Designing a minibinder against a 2'-5' RNA ligase family protein

The binder covers a surface made mostly of loops, together with a few strand residues, on a 2'-5' RNA ligase family protein from a Gammaproteobacteria bacterium. All structures and changes in binding described here are computed, and nothing has been measured.

Target sequence: MTARLRNHSLWLMPEEAARARLDRIIEDLSNTHRTPRFHAHVTLLARVLQPAHDVVAKTQALAIAGKLPQLSLTLGSLAMTNAYFLSLFAIVDPGDYLLAAHERLKSCFHVQSIGAFTPHLSLLYGKLAEVDKHAIVARLHRRYPERFTAREIAVFDTSGAPEHWRQVGSVALTEP

The starting design, a helical 69-residue minibinder, is the first running best: MDIRDEAYERLRSGEYDIKNASPEIQELIRRYVDSTDPAALTEEEIAELRAFLKRYPKVREEINAILNP

Backbone model:
Amino acid sequence: MTARLRNHSLWLMPEEAARARLDRIIEDLSNTHRTPRFHAHVTLLARVLQPAHDVVAKTQALAIAGKLPQLSLTLGSLAMTNAYFLSLFAIVDPGDYLLAAHERLKSCFHVQSIGAFTPHLSLLYGKLAEVDKHAIVARLHRRYPERFTAREIAVFDTSGAPEHWRQVGSVALTEP
Amino acid sequence: MDIRDEAYERLRSGEYDIKNASPEIQELIRRYVDSTDPAALTEEEIAELRAFLKRYPKVREEINAILNP
């Protein structure tokens, strides 16, 4: 078999102050529970199976055309599932601008979706007992930023396990 | 082991209730999860997969979570 295409994700990055607070929460949880480390983000689109340069260039072109504005993001309640990358997370209010940005990128990259876009910001990956997740939720009640701006899309190579993920580009979003 | 391979093994092993899935649907799930080409499924195949996953939201959730980090 020839080499597989790399799997890329387009991540909305919280602005610096919110990112620092959220990254600290993620790092503290990762250290306490020995789970994978990752940067605070909202996945705008994933499963982008194209060369890194093309992903960055096409995303940049949409931003330059005014199709990818800076986004105000609102975090709602914390939720949990048994899915590895949806273990413990804050629900993100989808808002019309966020949904539109997602659809534009999905169309641009021809990503085949199987369900609705459900934006979220993960705080923990991997398996953890429900009782431990409930304790985390109780400790974090009202102790994370509820609202912040995303001014950047980071393009990550998310092939393989989280320890191998790396940023391959960044695209500044345009002021609305 | 790739996290996507782990998710597929959980689906194939019967951890999720997919006993109503035909062998054709199980193969569509495998191709979708392990695709190296974003256009791997035809429009008809993706519509069939979506119809199946609408009835099995826990399976859909796992696939989406694995593919949308």

Each candidate is made from the running best and compared with it. Substitutions always refer to the binder.

With Arg50Tyr + Ile66Leu + Pro69Tyr, predicted binding is far weaker. Arg50 hydrogen-bonds to the backbone of target Ser113, Ile66 grazes target Phe85, and Pro69 sits against target Phe85 and Trp165. Tyrosine may be too large for that terminal site, but the candidate cannot be placed reliably, so the cause is uncertain.

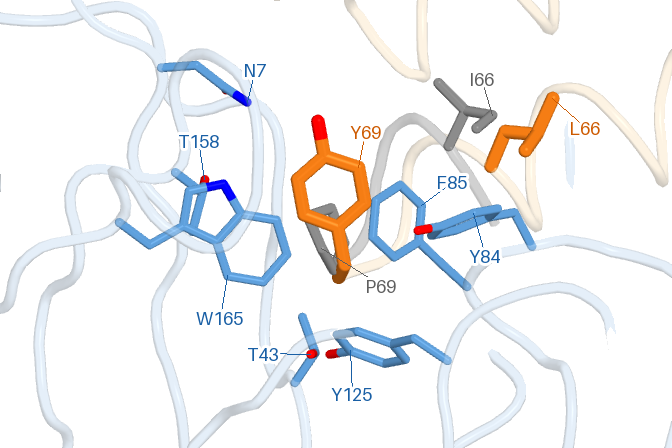
Pro69Tyr and Ile66Leu near target Thr43, Phe85 and Trp165, with old side chains gray, new ones orange and target residues blue. In every panel, a dashed line is a polar contact in that particular model; the text goes by what most predictions agree on, which may be fewer bonds.

Arg10Ile + Asp34Glu + Arg60Tyr is predicted to weaken binding. In the starting design, Arg10 has no lasting contact, Asp34 forms a salt bridge with target Arg4, and Arg60 lies against target Ile114. The new complex is too uncertain to show what becomes of these interactions.

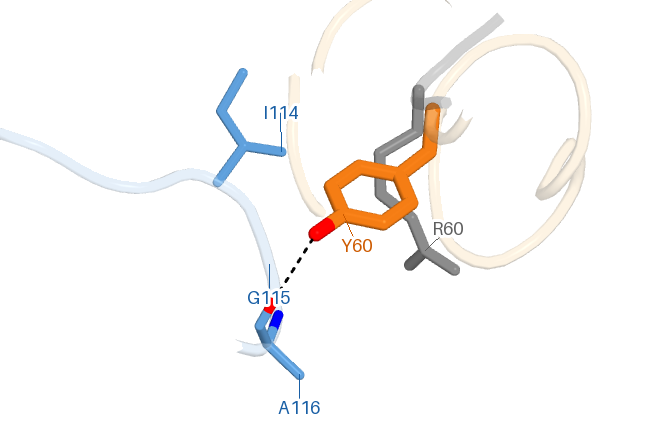
Arg60Tyr beside target Ile114, Gly115 and Ala116.

Predicted affinity falls sharply with Tyr32Asp + Ile66Phe + Leu67Ala. Tyr32 spans target Arg47, Gln112 and Ile114 and hydrogen-bonds to the Gln112 backbone, while Leu67 also leans on Arg47. A short, charged aspartate is unlikely to replace the ring's broad surface, although no dependable pose is available to check this.

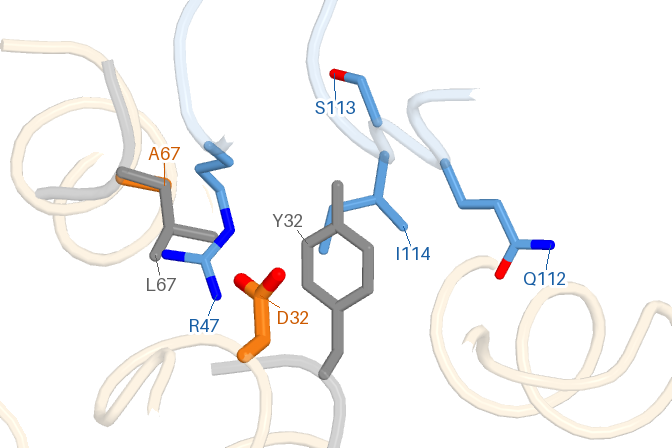
Tyr32Asp and Leu67Ala with target Arg47, Gln112 and Ile114.

Ile46Leu + Glu62Asp + Leu67Ala is computed to be favorable and becomes the running best. Leu46 keeps isoleucine's contact with target Gln112, while the shorter Asp62 and Ala67 draw back from target Ala83 and Arg47 respectively. Elsewhere, the backbone of binder Ala39 bonds to Arg47, binder Ile3 reaches target Pro162, and the Asp34 salt bridge disappears along with an approach between like charges, Arg4 of each chain. Trimming side chains may let the binder settle better, but no single substitution can be credited.

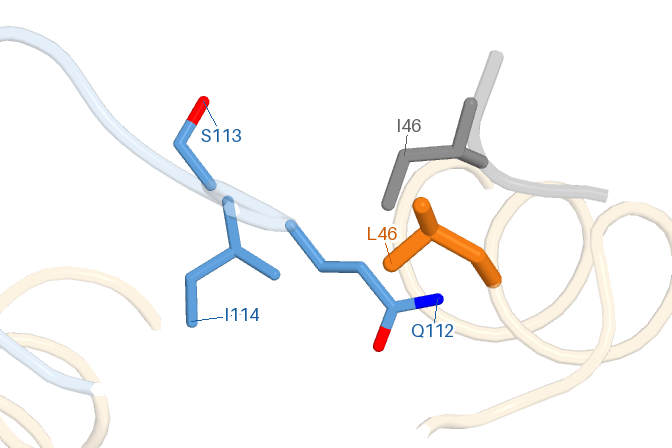
Ile46Leu next to target Gln112, Ser113 and Ile114.

Gly14Ala + Ser35Gly + Ala40Pro is predicted to strengthen binding, and all three are carried forward. Position 14 stays clear of the target. Gly35 gives up serine's hydrogen bonds to target Gly160, whereas Pro40 rests against target Leu49, which alanine only brushed. The backbone of binder Thr36 also gains a bond to target Arg4. Proline plausibly adds nonpolar contact and stiffens the loop, though its share is not isolated.

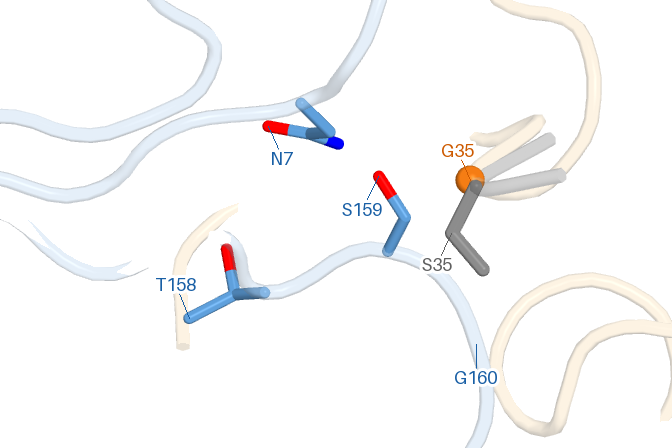
Ser35Gly near target Asn7, Ser159 and Gly160.

Tyr32Met + Leu41Gln + Asn64Leu is predicted to diminish binding greatly. Tyr32 and the backbone of Leu41 both hydrogen-bond to target Gln112, and Tyr32 and Asn64 both touch target Ile114. All three substitutions thus affect the hold on one target loop, but the resulting binding mode is too doubtful to interpret.

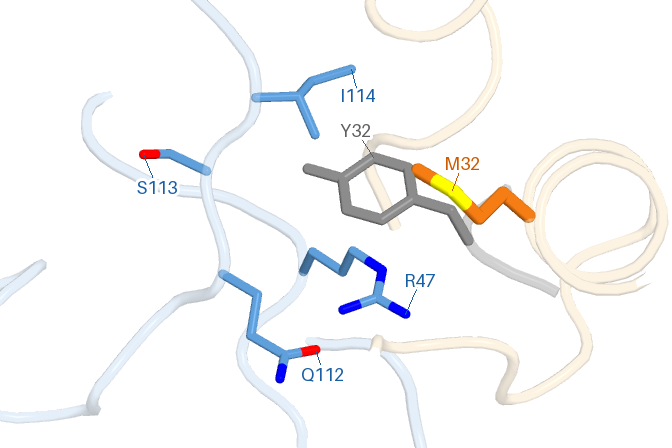
Tyr32Met, laid onto the earlier design's pose, with target Arg47, Gln112 and Ile114.

Arg10Tyr + Arg31Lys leaves predicted binding about the same, so the running best stands. Tyr10 reaches target Lys127, where arginine had no stable partner, and Lys31 skims target Arg47 just as Arg31 did. An aromatic ring can lie along a lysine's hydrocarbon stem, but here the added contact brings no net benefit.

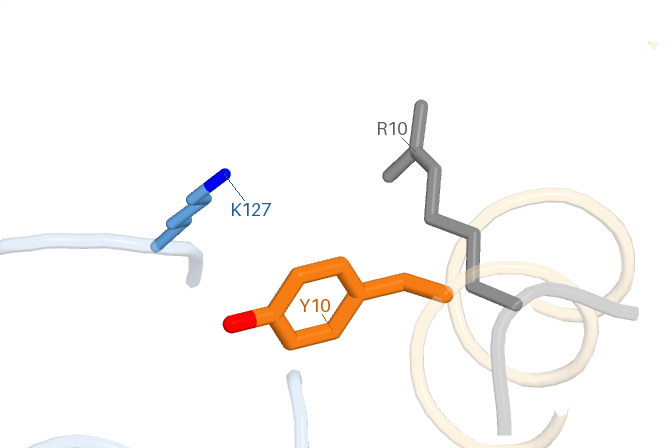
Arg10Tyr beside target Lys127.

For Tyr32Asp + Asp34Asn + Asn64Gly, predicted affinity falls steeply. Asp32 forms a salt bridge with target Arg47 but loses tyrosine's bond to the target Gln112 backbone. Gly64 no longer touches target Ile114, and position 34 stays marginal. The binder shifts, and its Arg4 lets go of target Phe85 and Thr158. An exposed charge pair apparently does not make up for these losses.

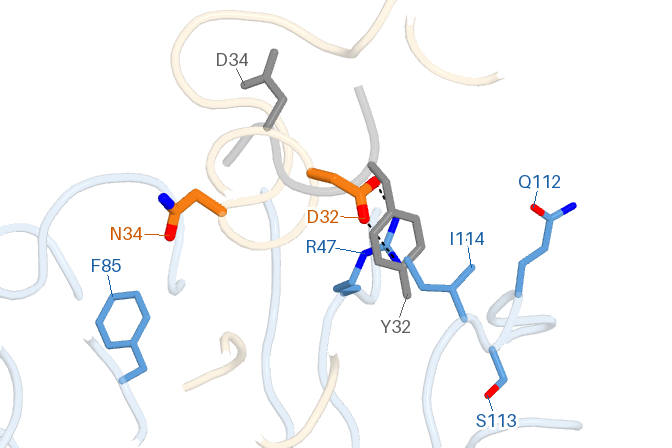
Tyr32Asp and Asp34Asn with target Arg47, Gln112 and Ile114.

Tyr32Phe + Leu41Met + Arg60Tyr is computed to be unfavorable. Phe32 still lies against target Arg47 and Ile114 but, lacking a hydroxyl, cannot bond to the target Gln112 backbone. Met41 keeps its main-chain bond to Gln112, and Tyr60 adds target Gly115 to the contact with Ile114. The missing hydroxyl is a reasonable suspect, although contacts with target Arg4 also vanish and Arg60Tyr may contribute.

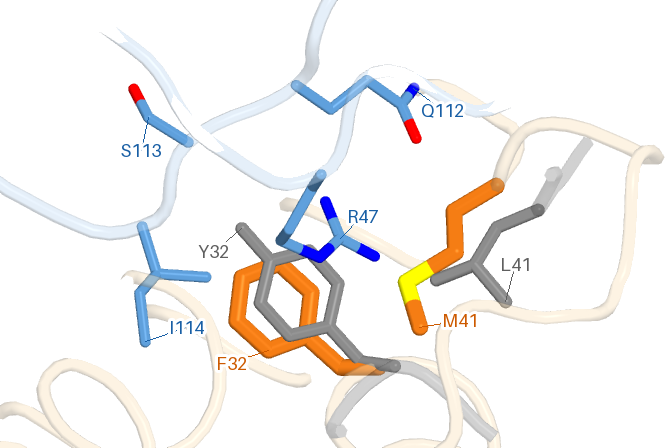
Tyr32Phe and Leu41Met near target Arg47, Gln112 and Ile114.

Predicted binding is weaker with Ile63Met + Asn68Glu + Pro69Arg. Met63 stays on target Ile114, and Glu68 trades contact with target Ala46 for a backbone bond to target Thr43. Arg69 keeps proline's contacts and adds a bond to the target Thr158 backbone. However, the pose moves and the binder's N-terminal residues lose contacts with target Tyr84, Phe85 and Gly160. A long, charged side chain may fit poorly beside the target's aromatic rings.

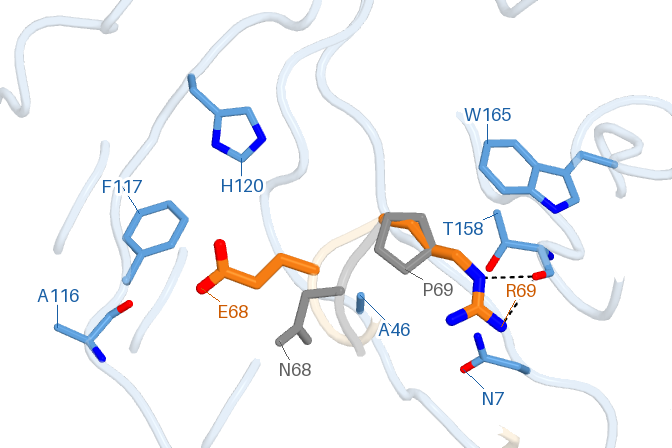
Pro69Arg and Asn68Glu near target Ala46, Thr158 and Trp165.

Arg4Asn + Pro40Gln + Leu46Thr is predicted to weaken binding substantially. Asn4 loses arginine's hold on target Phe85 and the Thr158 backbone, Gln40 only brushes target Leu49, and Thr46 retreats from target Gln112. Binder Tyr32 also loses its bond to Gln112. Several parts of the interface loosen together, probably because the new polar side chains offer less reach or less nonpolar surface.

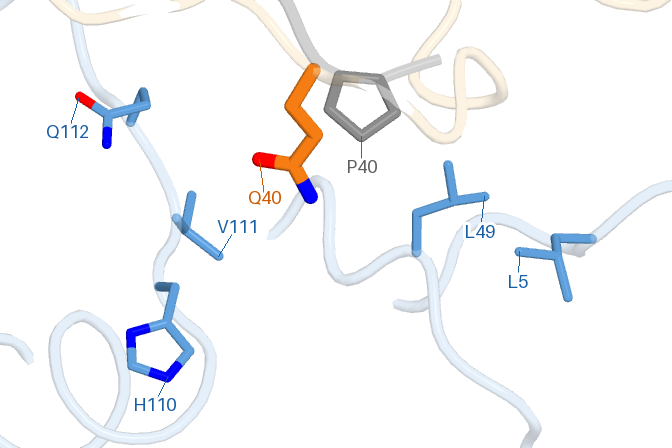
Pro40Gln with target Leu49, His110 and Gln112.

Thr36Tyr + Arg50Gln + Asn68Arg is computed to be strongly unfavorable. Tyr36 meets target Arg47 and Leu49 in place of the backbone bond to target Arg4. Gln50 touches target Ile114 but drops the bond to the Ser113 backbone, and Arg68 leaves target Ala46 for the backbone of Thr158 and Gly160. The binder shifts and its Asp2 and Arg4 lose those same partners, suggesting that Arg68 competes with them.

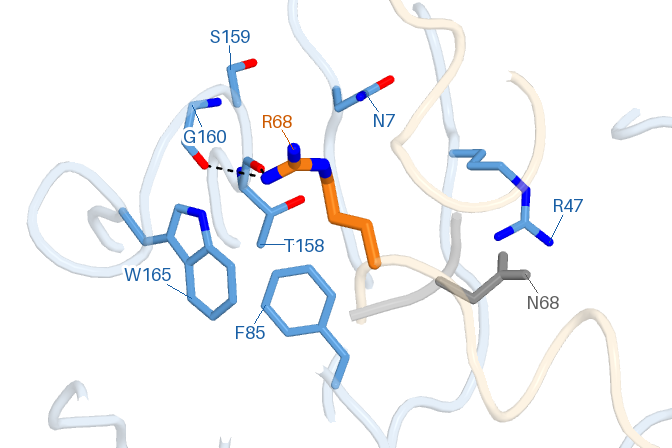
Asn68Arg near target Thr158, Ser159 and Gly160.

Predicted affinity rises with Arg10Tyr + Pro69Ile, which becomes the running best. Tyr10 now lies against target Tyr84 as well as Lys127. Ile69 keeps proline's contacts with target Phe85 and Trp165 and the backbone bonds to target Trp11 and Thr43, losing the one to Ser9. Binder Met1 and Ile3 gain backbone bonds to target Ala161 and Gly160 respectively. Since Arg10Tyr made no difference alongside Arg31Lys, the gain probably involves isoleucine's nonpolar fit, alone or together with Tyr10.

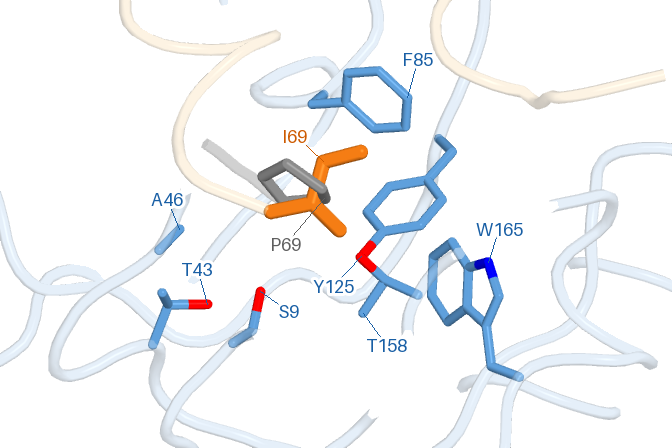
Pro69Ile among target Thr43, Phe85 and Trp165.

With Tyr10Leu + Ala39Ser + Glu48Gln, predicted binding is much weaker. Leu10 loses the ring's contacts with target Tyr84 and Lys127, Ser39 keeps the backbone bond to target Arg47, and position 48 remains off the interface. The backbone bonds of binder Met1 and Ile3 also disappear, so Tyr10 may help seat the first helix in this design.

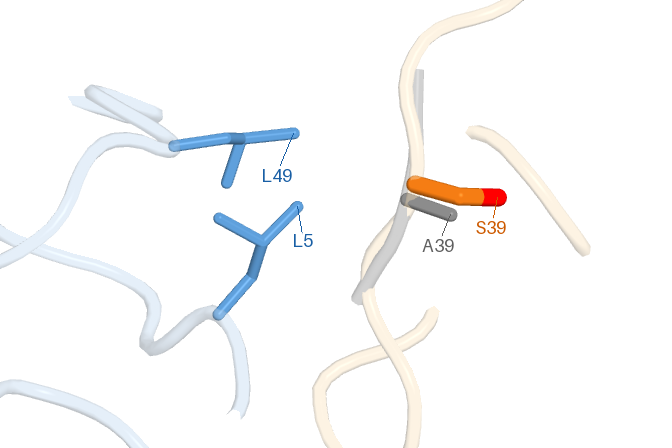
Ala39Ser near target Leu5 and Leu49.

Asp34Asn + Arg50Thr + Arg60Met is predicted to diminish binding. Asn34 makes only glancing contacts, and Met60 stays against target Ile114 as arginine did. Thr50 loses the bond to the target Ser113 backbone, probably for lack of reach. The pose also changes, taking binder Met1 and Asp2 off target Ala161 and Gly160.

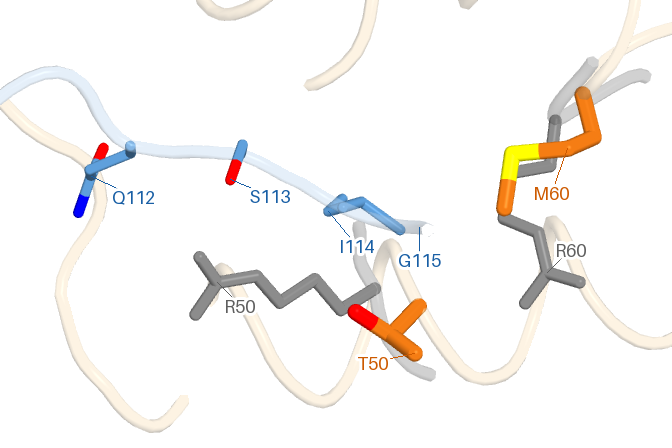
Arg50Thr and Arg60Met beside target Ser113, Ile114 and Gly115.

The overall best design carries Arg10Tyr + Gly14Ala + Ser35Gly + Ala40Pro + Ile46Leu + Glu62Asp + Leu67Ala + Pro69Ile. Its predicted binding is far stronger than that of the starting design, and its interface is modelled with confidence.

Final sequence: MDIRDEAYEYLRSAEYDIKNASPEIQELIRRYVDGTDPAPLTEEELAELRAFLKRYPKVREDINAIANI

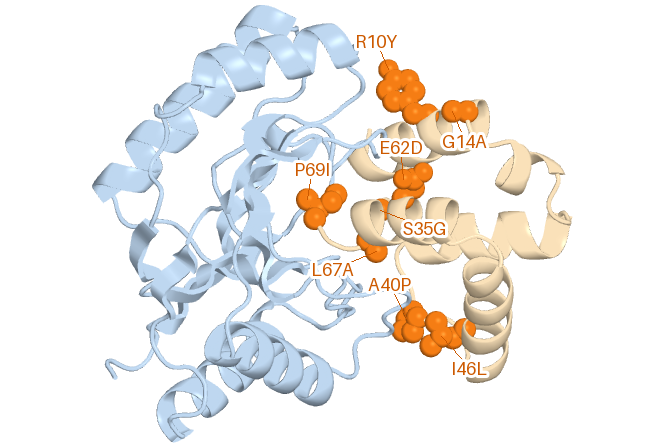
The final complex, with the target pale blue, the binder pale orange and side chains that differ from the start as orange spheres.

The predictions favor a binder that holds several patches of this target at once, though the grouped substitutions make advice on single positions tentative. Around target Tyr84, Phe85 and Trp165, they favor nonpolar binder residues at Ile3, Ala7, Ile66 and Ile69, with an aromatic ring at 10. The binder's first residues bond to the backbone of target Thr158, Gly160 and Ala161, helped by a long arginine at 4.

Across target Arg47 and Gln112 to Ile114, the predictions favor tyrosine at binder position 32 for both ring and hydroxyl, arginine at 50 to reach the backbone, and Leu46, Leu53, Arg60 and Asn64 lining the target loop. Binder prolines at 38 and 40 cover target Leu49, and small residues suffice at 35 and 67. They disfavor replacing Tyr32 or Arg50, putting polar residues at 40 and 46, and placing long, charged residues at 68 or 69, where new hydrogen bonds come with lost contacts at the binder's N-terminus.